Designing a minibinder for a bacterial tetraphosphatase

The binder covers a patch of helices and loops on the symmetrical bis(5'-nucleosyl)-tetraphosphatase of Ferroacidibacillus organovorans, where arginines and histidines lie among hydrophobic side chains.

Target sequence: MMEEIKKRVKARLSPHRFAHVEGVAKTAVKLAAIHGIDEKRAELAAWLHDYYREDSRESLVHLAEEVAFVIGEQPTPLLHGPLMAARLSLDFGIDDSEVREAIAVHTIGDPAMGPVAQVLFVADLIEPGRTFASARPVRAVAERDLARAVAMTADATIEHLLSAHLPIAKETVALRNLIWKRIDETT

Starting binder, a helical chain of 68 residues: MTELEYAFRRWLKYQEDFPTLSERMDALFMLIMKAKKFVKEGKYGKAMEELLEEMEEVFEELDLADFQ

Folding the sequences together gives this model.
Amino acid sequence: MMEEIKKRVKARLSPHRFAHVEGVAKTAVKLAAIHGIDEKRAELAAWLHDYYREDSRESLVHLAEEVAFVIGEQPTPLLHGPLMAARLSLDFGIDDSEVREAIAVHTIGDPAMGPVAQVLFVADLIEPGRTFASARPVRAVAERDLARAVAMTADATIEHLLSAHLPIAKETVALRNLIWKRIDETT
Amino acid sequence: MTELEYAFRRWLKYQEDFPTLSERMDALFMLIMKAKKFVKEGKYGKAMEELLEEMEEVFEELDLADFQ
């Protein structure tokens, strides 16, 4: 199953995007192992999270119609995760709810997201192929404190959106507020 | 060496002609991979190392834009 998934991902994505997905998968498995989280689910979610990342909006609309997934006014970059999650059963025969959740929320996060989703959320930022500076502080923390890494990843996302004058999802804000509150209560 | 540097300078000049950020990134990524191979093989000396560094600096900006 995994080898067939890797082959299908390679065939769909550009070389650069495929290299990113490989990096996320390796990072997600490593983080999952360190934090006692399901490595197989983390790997599966990581390999599939960007499957539709390079599709045009027109392609995404067609794919959404096949599964009655509703596309609203969200920007195109925010559609690929939720759409892949909605199509997991149809495209890959996968019914695992933790894998579906992780893929669905990987771009914006969710304050209630479970451990597999947390691992993927962080891995997408810190995989070795990410070159920008704001990944570095999160890499320094991720192996020892996953919760802090999640909050820092959400903060890094917000910083990028602010600097680019792009919309900030309420889920991302709620996630970082919740985790920093928990951290403050335990320290 | 001159072919790879020429390709990078053309990419810099015309990068906004690519339809998407992903296509721009992939084109530069391929040039970077070629430069890394030459560096590993010891070809073209310091000039190739400097070209690679310049390409990686430009790639960092695209990578940040992609991270949404």
């Amino acid at each position: 199953m995994m080898e067939e998934i890797k082959k299908r991902v390679k065939a769909r994505l550009s070389p650069h995007r495929f290299a990113h997905v490989e990096g996320v998968a390796k990072t997600a498995v490593k983080l999952a192992a360190i934090h006692g989280i399901d490595e197989k689910r983390a790997e599966l979610a990581a390999w599939l999270h960007d499957y539709y990342r390079e599709d045009s909006r027109e392609s995404l609309v067609h794919l959404a119609e096949e599964v009655a997934f509703v596309i609203g006014e969200q920007p195109t970059p925010l559609l690929h995760g939720p759409l892949m999650a909605a199509r997991l059963s149809l495209d890959f025969g996968i019914d695992d709810s933790e894998v579906r959740e992780a893929i669905a929320v990987h771009t914006i996060g969710d304050p209630a997201m479970g451990p597999v989703a947390q691992v993927l959320f962080v891995a997408d930022l810190i995989e070795p192929g990410r070159t920008f500076a704001s990944a570095r502080p999160v890499r320094a923390v991720a192996e020892r404190d996953l919760a802090r890494a999640v909050a820092m990843t959400a903060d890094a996302t917000i910083e990028h959106l602010l600097s680019a004058h792009l919309p900030i999802a309420k889920e991302t804000v709620a996630l970082r507020n919740l985790i920093w509150k928990r951290i403050d209560e335990t320290t | 060496m001159t072919e790879l540097e020429y390709a990078f300078r053309r990419w810099l000049k015309y990068q906004e002609d690519f339809p998407t950020l992903s296509e721009r990134m992939d084109a530069l990524f391929m040039l970077i991979m070629k430069a890394k191979k030459f560096v590993k093989e010891g070809k073209y000396g310091k000039a190739m190392e400097e070209l690679l560094e310049e390409m990686e600096e430009v790639f960092e900006e695209l990578d940040l834009a992609d991270f949404q």

Every structure and outcome here is a computational prediction that has not been tested experimentally. Each design makes one edit to the current lead, which is initially the starting binder.

1. Q: What does E60Q, in the binder's third helix, do? A: Predicted affinity is about unchanged. Glu60 rests against the target's Thr131 and Phe132, while glutamine keeps only the Thr131 contact. Neither the charge nor the touch on Phe132 seems important, and the edit is not kept.

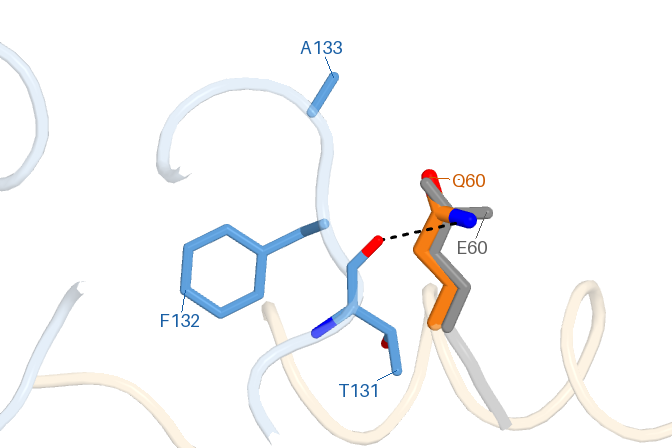
E60Q, with the old side chain in gray, the new one in orange, and target residues Thr131, Phe132 and Ala133 in blue. Only one of the repeated predictions is pictured each time, with dashes for its possible hydrogen bonds; the text goes by what most predictions agree on, which may be fewer bonds.

2. Q: How does Q68L, at the binder's C-terminus, fare? A: It is predicted to be harmless but brings no gain. Leucine retains glutamine's contact with target Leu161 and also reaches His160. An added contact need not improve a design, and Gln68 stays.

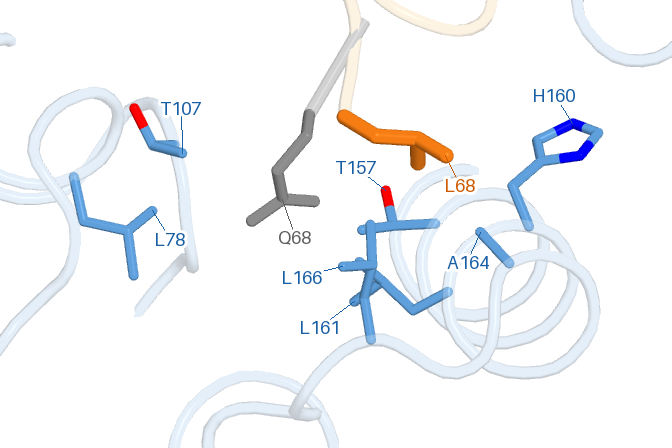
Q68L among target residues including Leu78, Thr107, His160 and Leu161.

3. Q: What follows from K13A in the first helix? A: Predicted binding holds steady. Neither lysine nor alanine makes lasting contact with the target, which probably explains the indifference. The current lead stands.

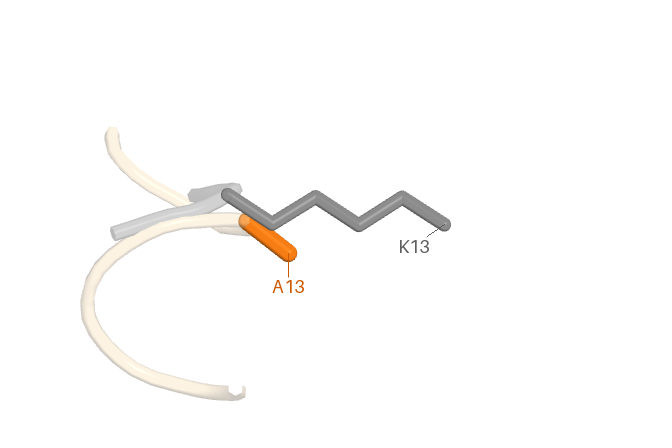
K13A, with no target residue near enough to be drawn.

4. Q: What happens with F29S in the second helix? A: The edit is predicted to diminish binding and is dropped. Phe29 covers the target's Pro15, His16 and Ala19, a patch that small, polar serine no longer holds. Binder Asp26 and Met30 also lose their packing on target Ser14 and Pro15, respectively. A new hydrogen bond from binder Ser22 to target Glu54 apparently cannot compensate.

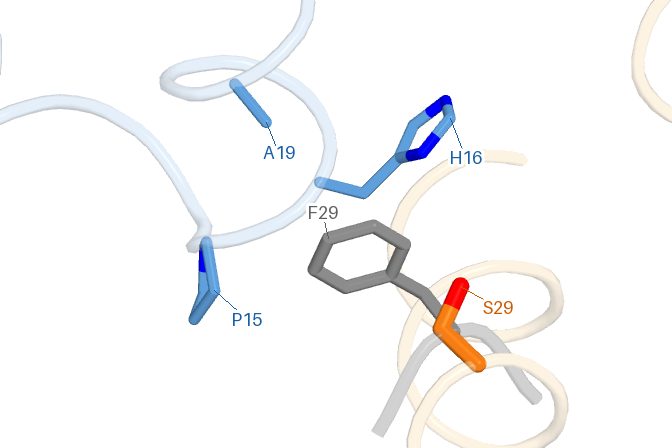
F29S beside target Pro15, His16 and Ala19.

5. Q: What does reversing a third-helix charge with D66R do? A: Predicted affinity decreases. Asp66 forms salt bridges with the target's Arg17, Arg53 and Arg130, plus a backbone hydrogen bond to Arg53. With arginine here, the binder cannot be placed reliably, plausibly because that positive cluster repels it. Asp66 remains.

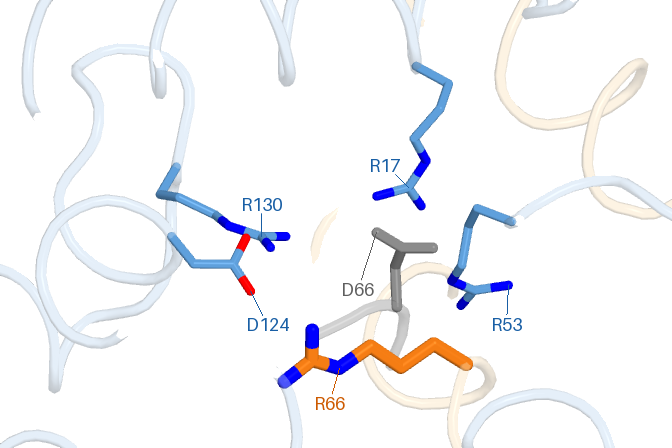
D66R with target Arg17, Arg53, Asp124 and Arg130.

6. Q: How does M25W in the second helix turn out? A: It is predicted to be harmful. Met25 lies against target His16, whereas the tryptophan design has an uncertain binding position. A rigid double ring may not fit where flexible methionine does, and the edit is discarded.

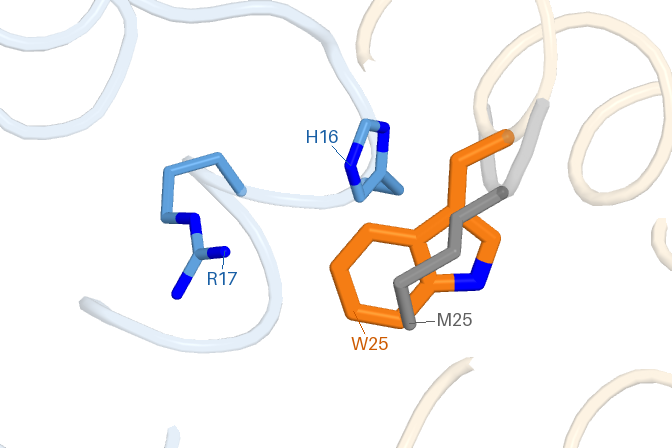
M25W near target His16 and Arg17.

7. Q: What if E60G removes the side chain at binder position 60? A: This is predicted to boost binding greatly, and the design becomes the current lead. Glutamate's packing against target Thr131 and Phe132 gives way to a backbone hydrogen bond with Thr131. Binder Glu56 and Leu64 gain backbone hydrogen bonds to target Thr131 and His160, respectively. Binder Ser22 trades packing for a hydrogen bond with target Glu54, while binder Asp26 loses packing on target Ser14 and His16. Glycine usually destabilizes helices, but here it probably lets the helix settle closer to the target's loop, which glutamine would be too large to allow.

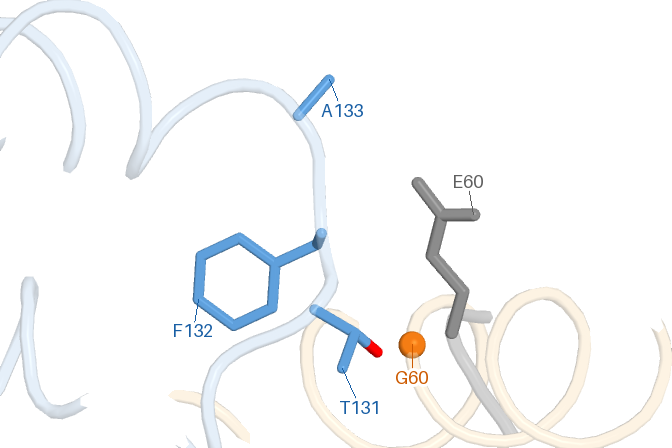
E60G beside target Thr131, Phe132 and Ala133.

8. Q: With Gly60 in place, what does A65T in the third helix do? A: The predicted effect is neutral. Alanine and threonine both merely graze target His160, so the added hydroxyl and methyl seem to find little to do. Ala65 is retained.

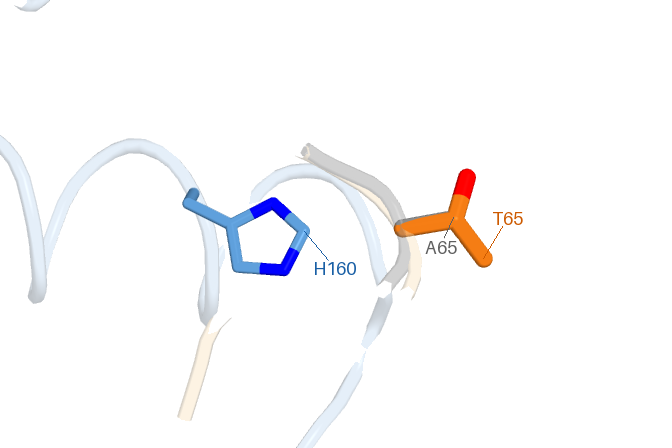
A65T near target His160.

9. Q: What about its neighbor, with L64E? A: Predicted affinity decreases, so Leu64 stays. Leucine nestles against target Phe132 and His160 and makes a backbone hydrogen bond to His160. Glutamate keeps only the Phe132 contact, suggesting that these rings prefer a hydrophobic partner to a charged one.

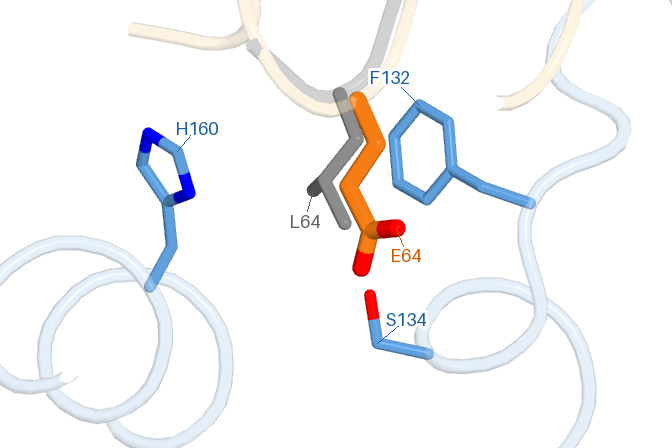
L64E with target Phe132, Ser134 and His160.

10. Q: What comes of F67R at the end of the third helix? A: It is predicted to be helpful, and joins E60G in the current lead. Phe67 touches the target's Leu125, Arg130, Phe132 and Thr157. Arginine still lies against Phe132 and now hydrogen bonds to Thr157, while binder Glu56 gains packing on target Thr131. Arginine's long stem and polar tip may together outweigh the cost of approaching the like charge of target Arg130.

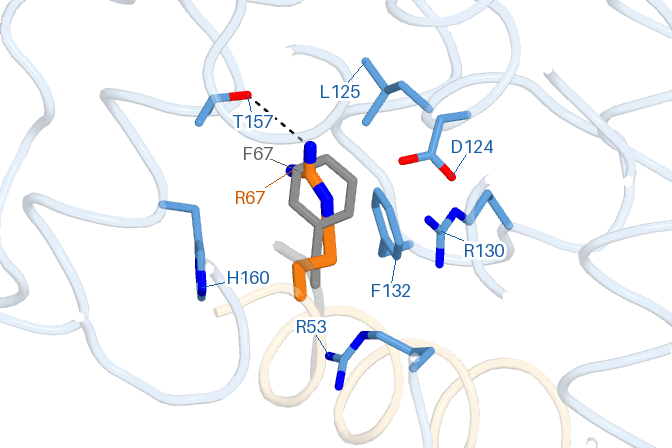
F67R among target residues including Leu125, Arg130, Phe132 and Thr157.

11. Q: How does D63K, a helical turn earlier, fare? A: Predicted affinity decreases sharply, and the edit is dropped. Asp63 forms a salt bridge with target Arg130 and touches Phe132. The lysine design has no dependable docked arrangement, likely because attraction to Arg130 turns into repulsion.

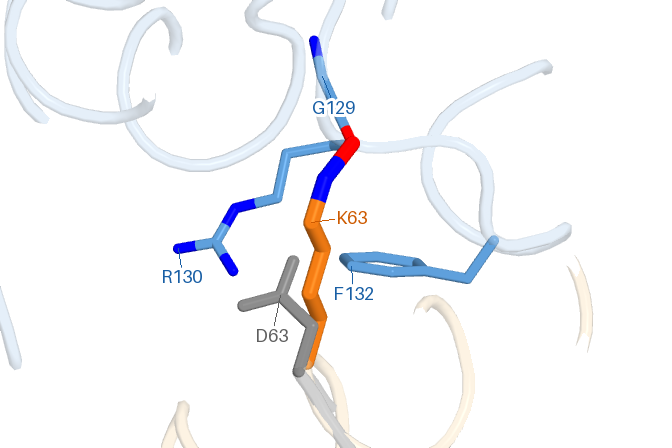
D63K with target Gly129, Arg130 and Phe132.

12. Q: What does E56K in the third helix do? A: It is predicted to diminish binding, so Glu56 remains. Lysine preserves both the packing and the backbone hydrogen bond with target Thr131, so the local contacts do not explain the result. Farther away, binder Asp26 loses a hydrogen bond to target His16, which may contribute.

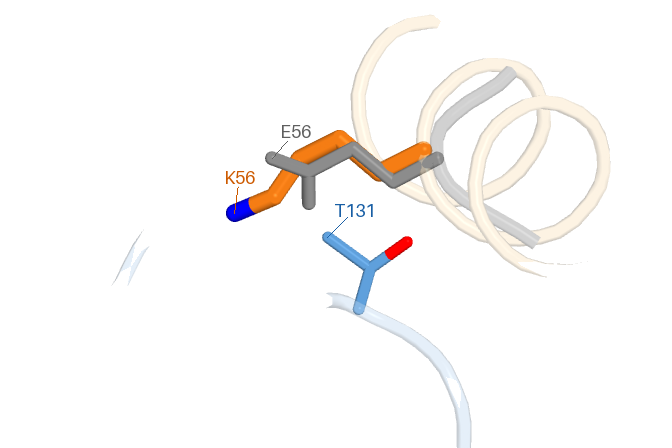
E56K beside target Thr131.

13. Q: What is the effect of E16M in the binder's first helix? A: The edit is predicted to be harmless, with no advantage, and is not carried forward. Neither side chain engages the target consistently. Binder Gln68 loses contact with target Thr107 at no evident cost.

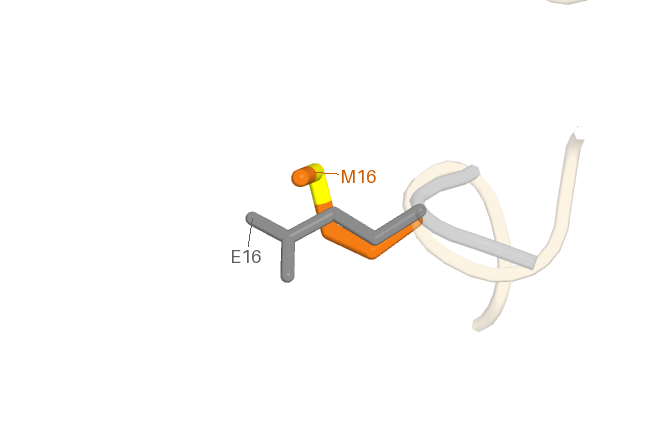
E16M, with no target residue close enough to show.

14. Q: What happens when F59G takes a ring off the third helix? A: It is predicted to be very harmful. Phe59 leans on target His16, while glycine loses that contact and only brushes Thr131. Binder Gln68 also leaves target Thr107, but the previous design tolerates that, so the missing ring, perhaps with a loosened helix, is the likelier cause. Phe59 stays.

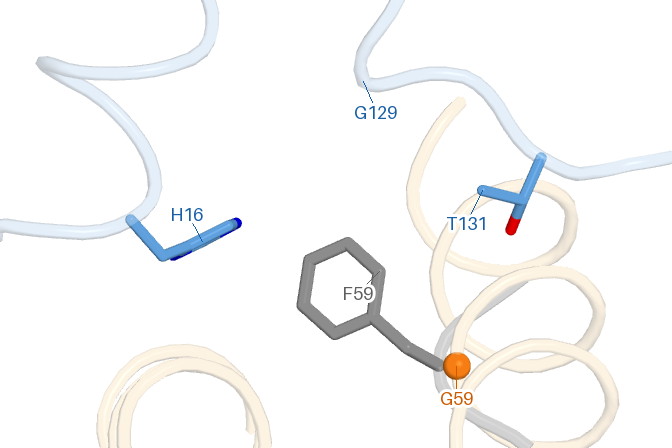
F59G with target His16, Gly129 and Thr131.

15. Q: How does D63F turn out? A: Predicted affinity decreases greatly, and Asp63 is kept. Phenylalanine touches the target's His20, Gly129, Arg130 and Phe132, but the salt bridge to Arg130 is gone, as is binder Glu56's packing on target Thr131. Together with D63K, this suggests that the negative charge matters more than broad contact.

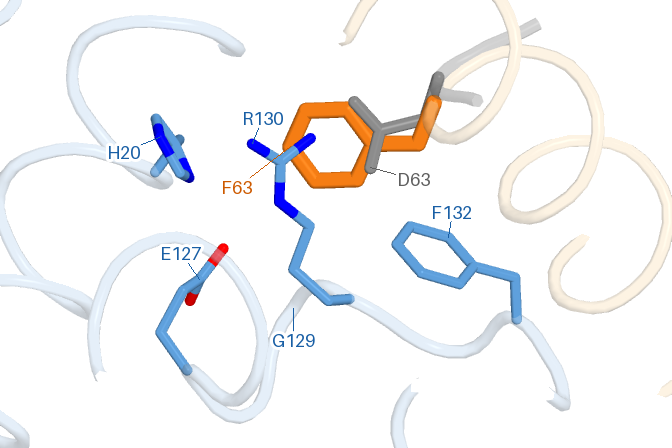
D63F among target residues including His20, Gly129, Arg130 and Phe132.

16. Q: What does F59Q do? A: It is predicted to diminish binding severely and is discarded. Glutamine only skims target His16, Gly129 and Thr131. Binder Glu56 loses its packing on target Thr131, and binder Gln68 comes away from target Thr107 and Leu161. As with glycine, the probable cause is the loss of the aromatic ring against His16.

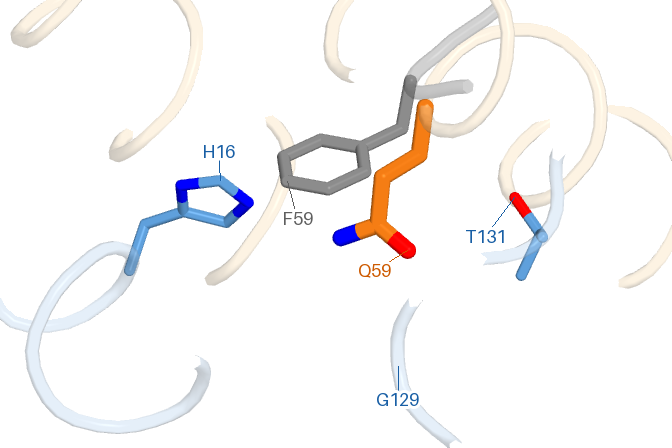
F59Q near target His16, Gly129 and Thr131.

17. Q: What follows from G60W? A: There is a large decrease in predicted affinity, so Gly60 stays. Glycine makes a backbone hydrogen bond to target Thr131, whereas with tryptophan the binder's placement becomes unreliable. Crowding against the loop would fit the whole series, in which glycine does best, glutamate and glutamine are alike, and tryptophan does not dock convincingly.

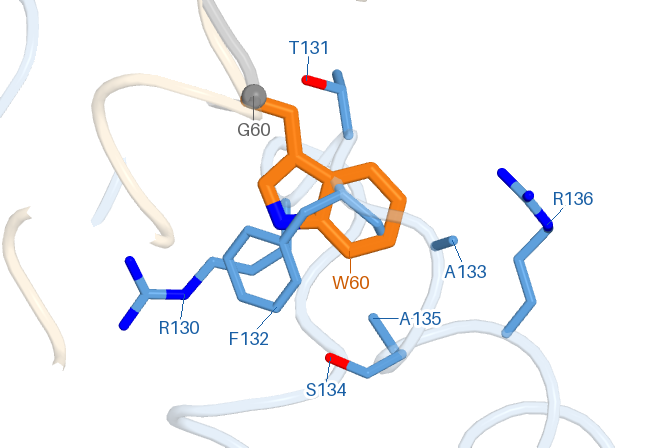
G60W laid onto the earlier design's pose, with target residues Arg130 through Arg136.

The best design overall carries E60G and F67R. Its interface is modelled with confidence, and its predicted affinity is far above that of the starting binder.

Final sequence: MTELEYAFRRWLKYQEDFPTLSERMDALFMLIMKAKKFVKEGKYGKAMEELLEEMEEVFGELDLADRQ

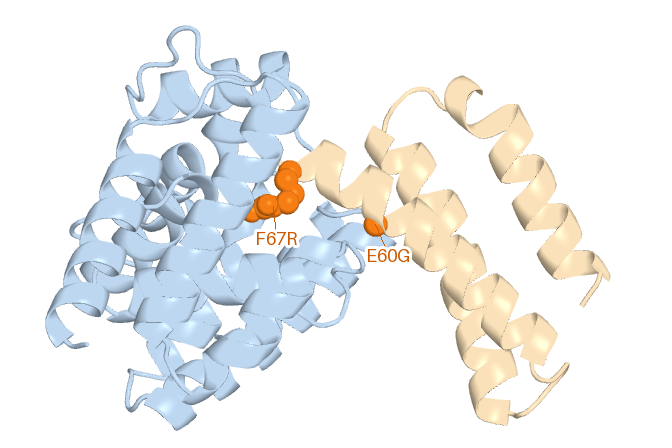
The whole final complex, with the target in pale blue, the binder in pale orange, and the changes from the start, E60G and F67R, as orange spheres.

Against this target, the predictions favor a binder whose third helix lies close to the target's Thr131 loop, with glycine at binder position 60. They favor aspartates at binder positions 63 and 66, facing the target's Arg17, Arg53 and Arg130. Hydrophobic packing comes from binder Met25, Phe29 and Phe59 around target His16, and from binder Leu64 against target Phe132 and His160. At binder position 67, arginine, which hydrogen bonds to target Thr157, is preferred to phenylalanine.

Binder positions 13, 16, 65 and 68 tolerate the edits tried. The predictions argue against tryptophan at 25 or 60, positive charge at 56, 63 or 66, a ring in place of the acid at 63, an acid at 64, and small or polar replacements for the rings at 29 and 59.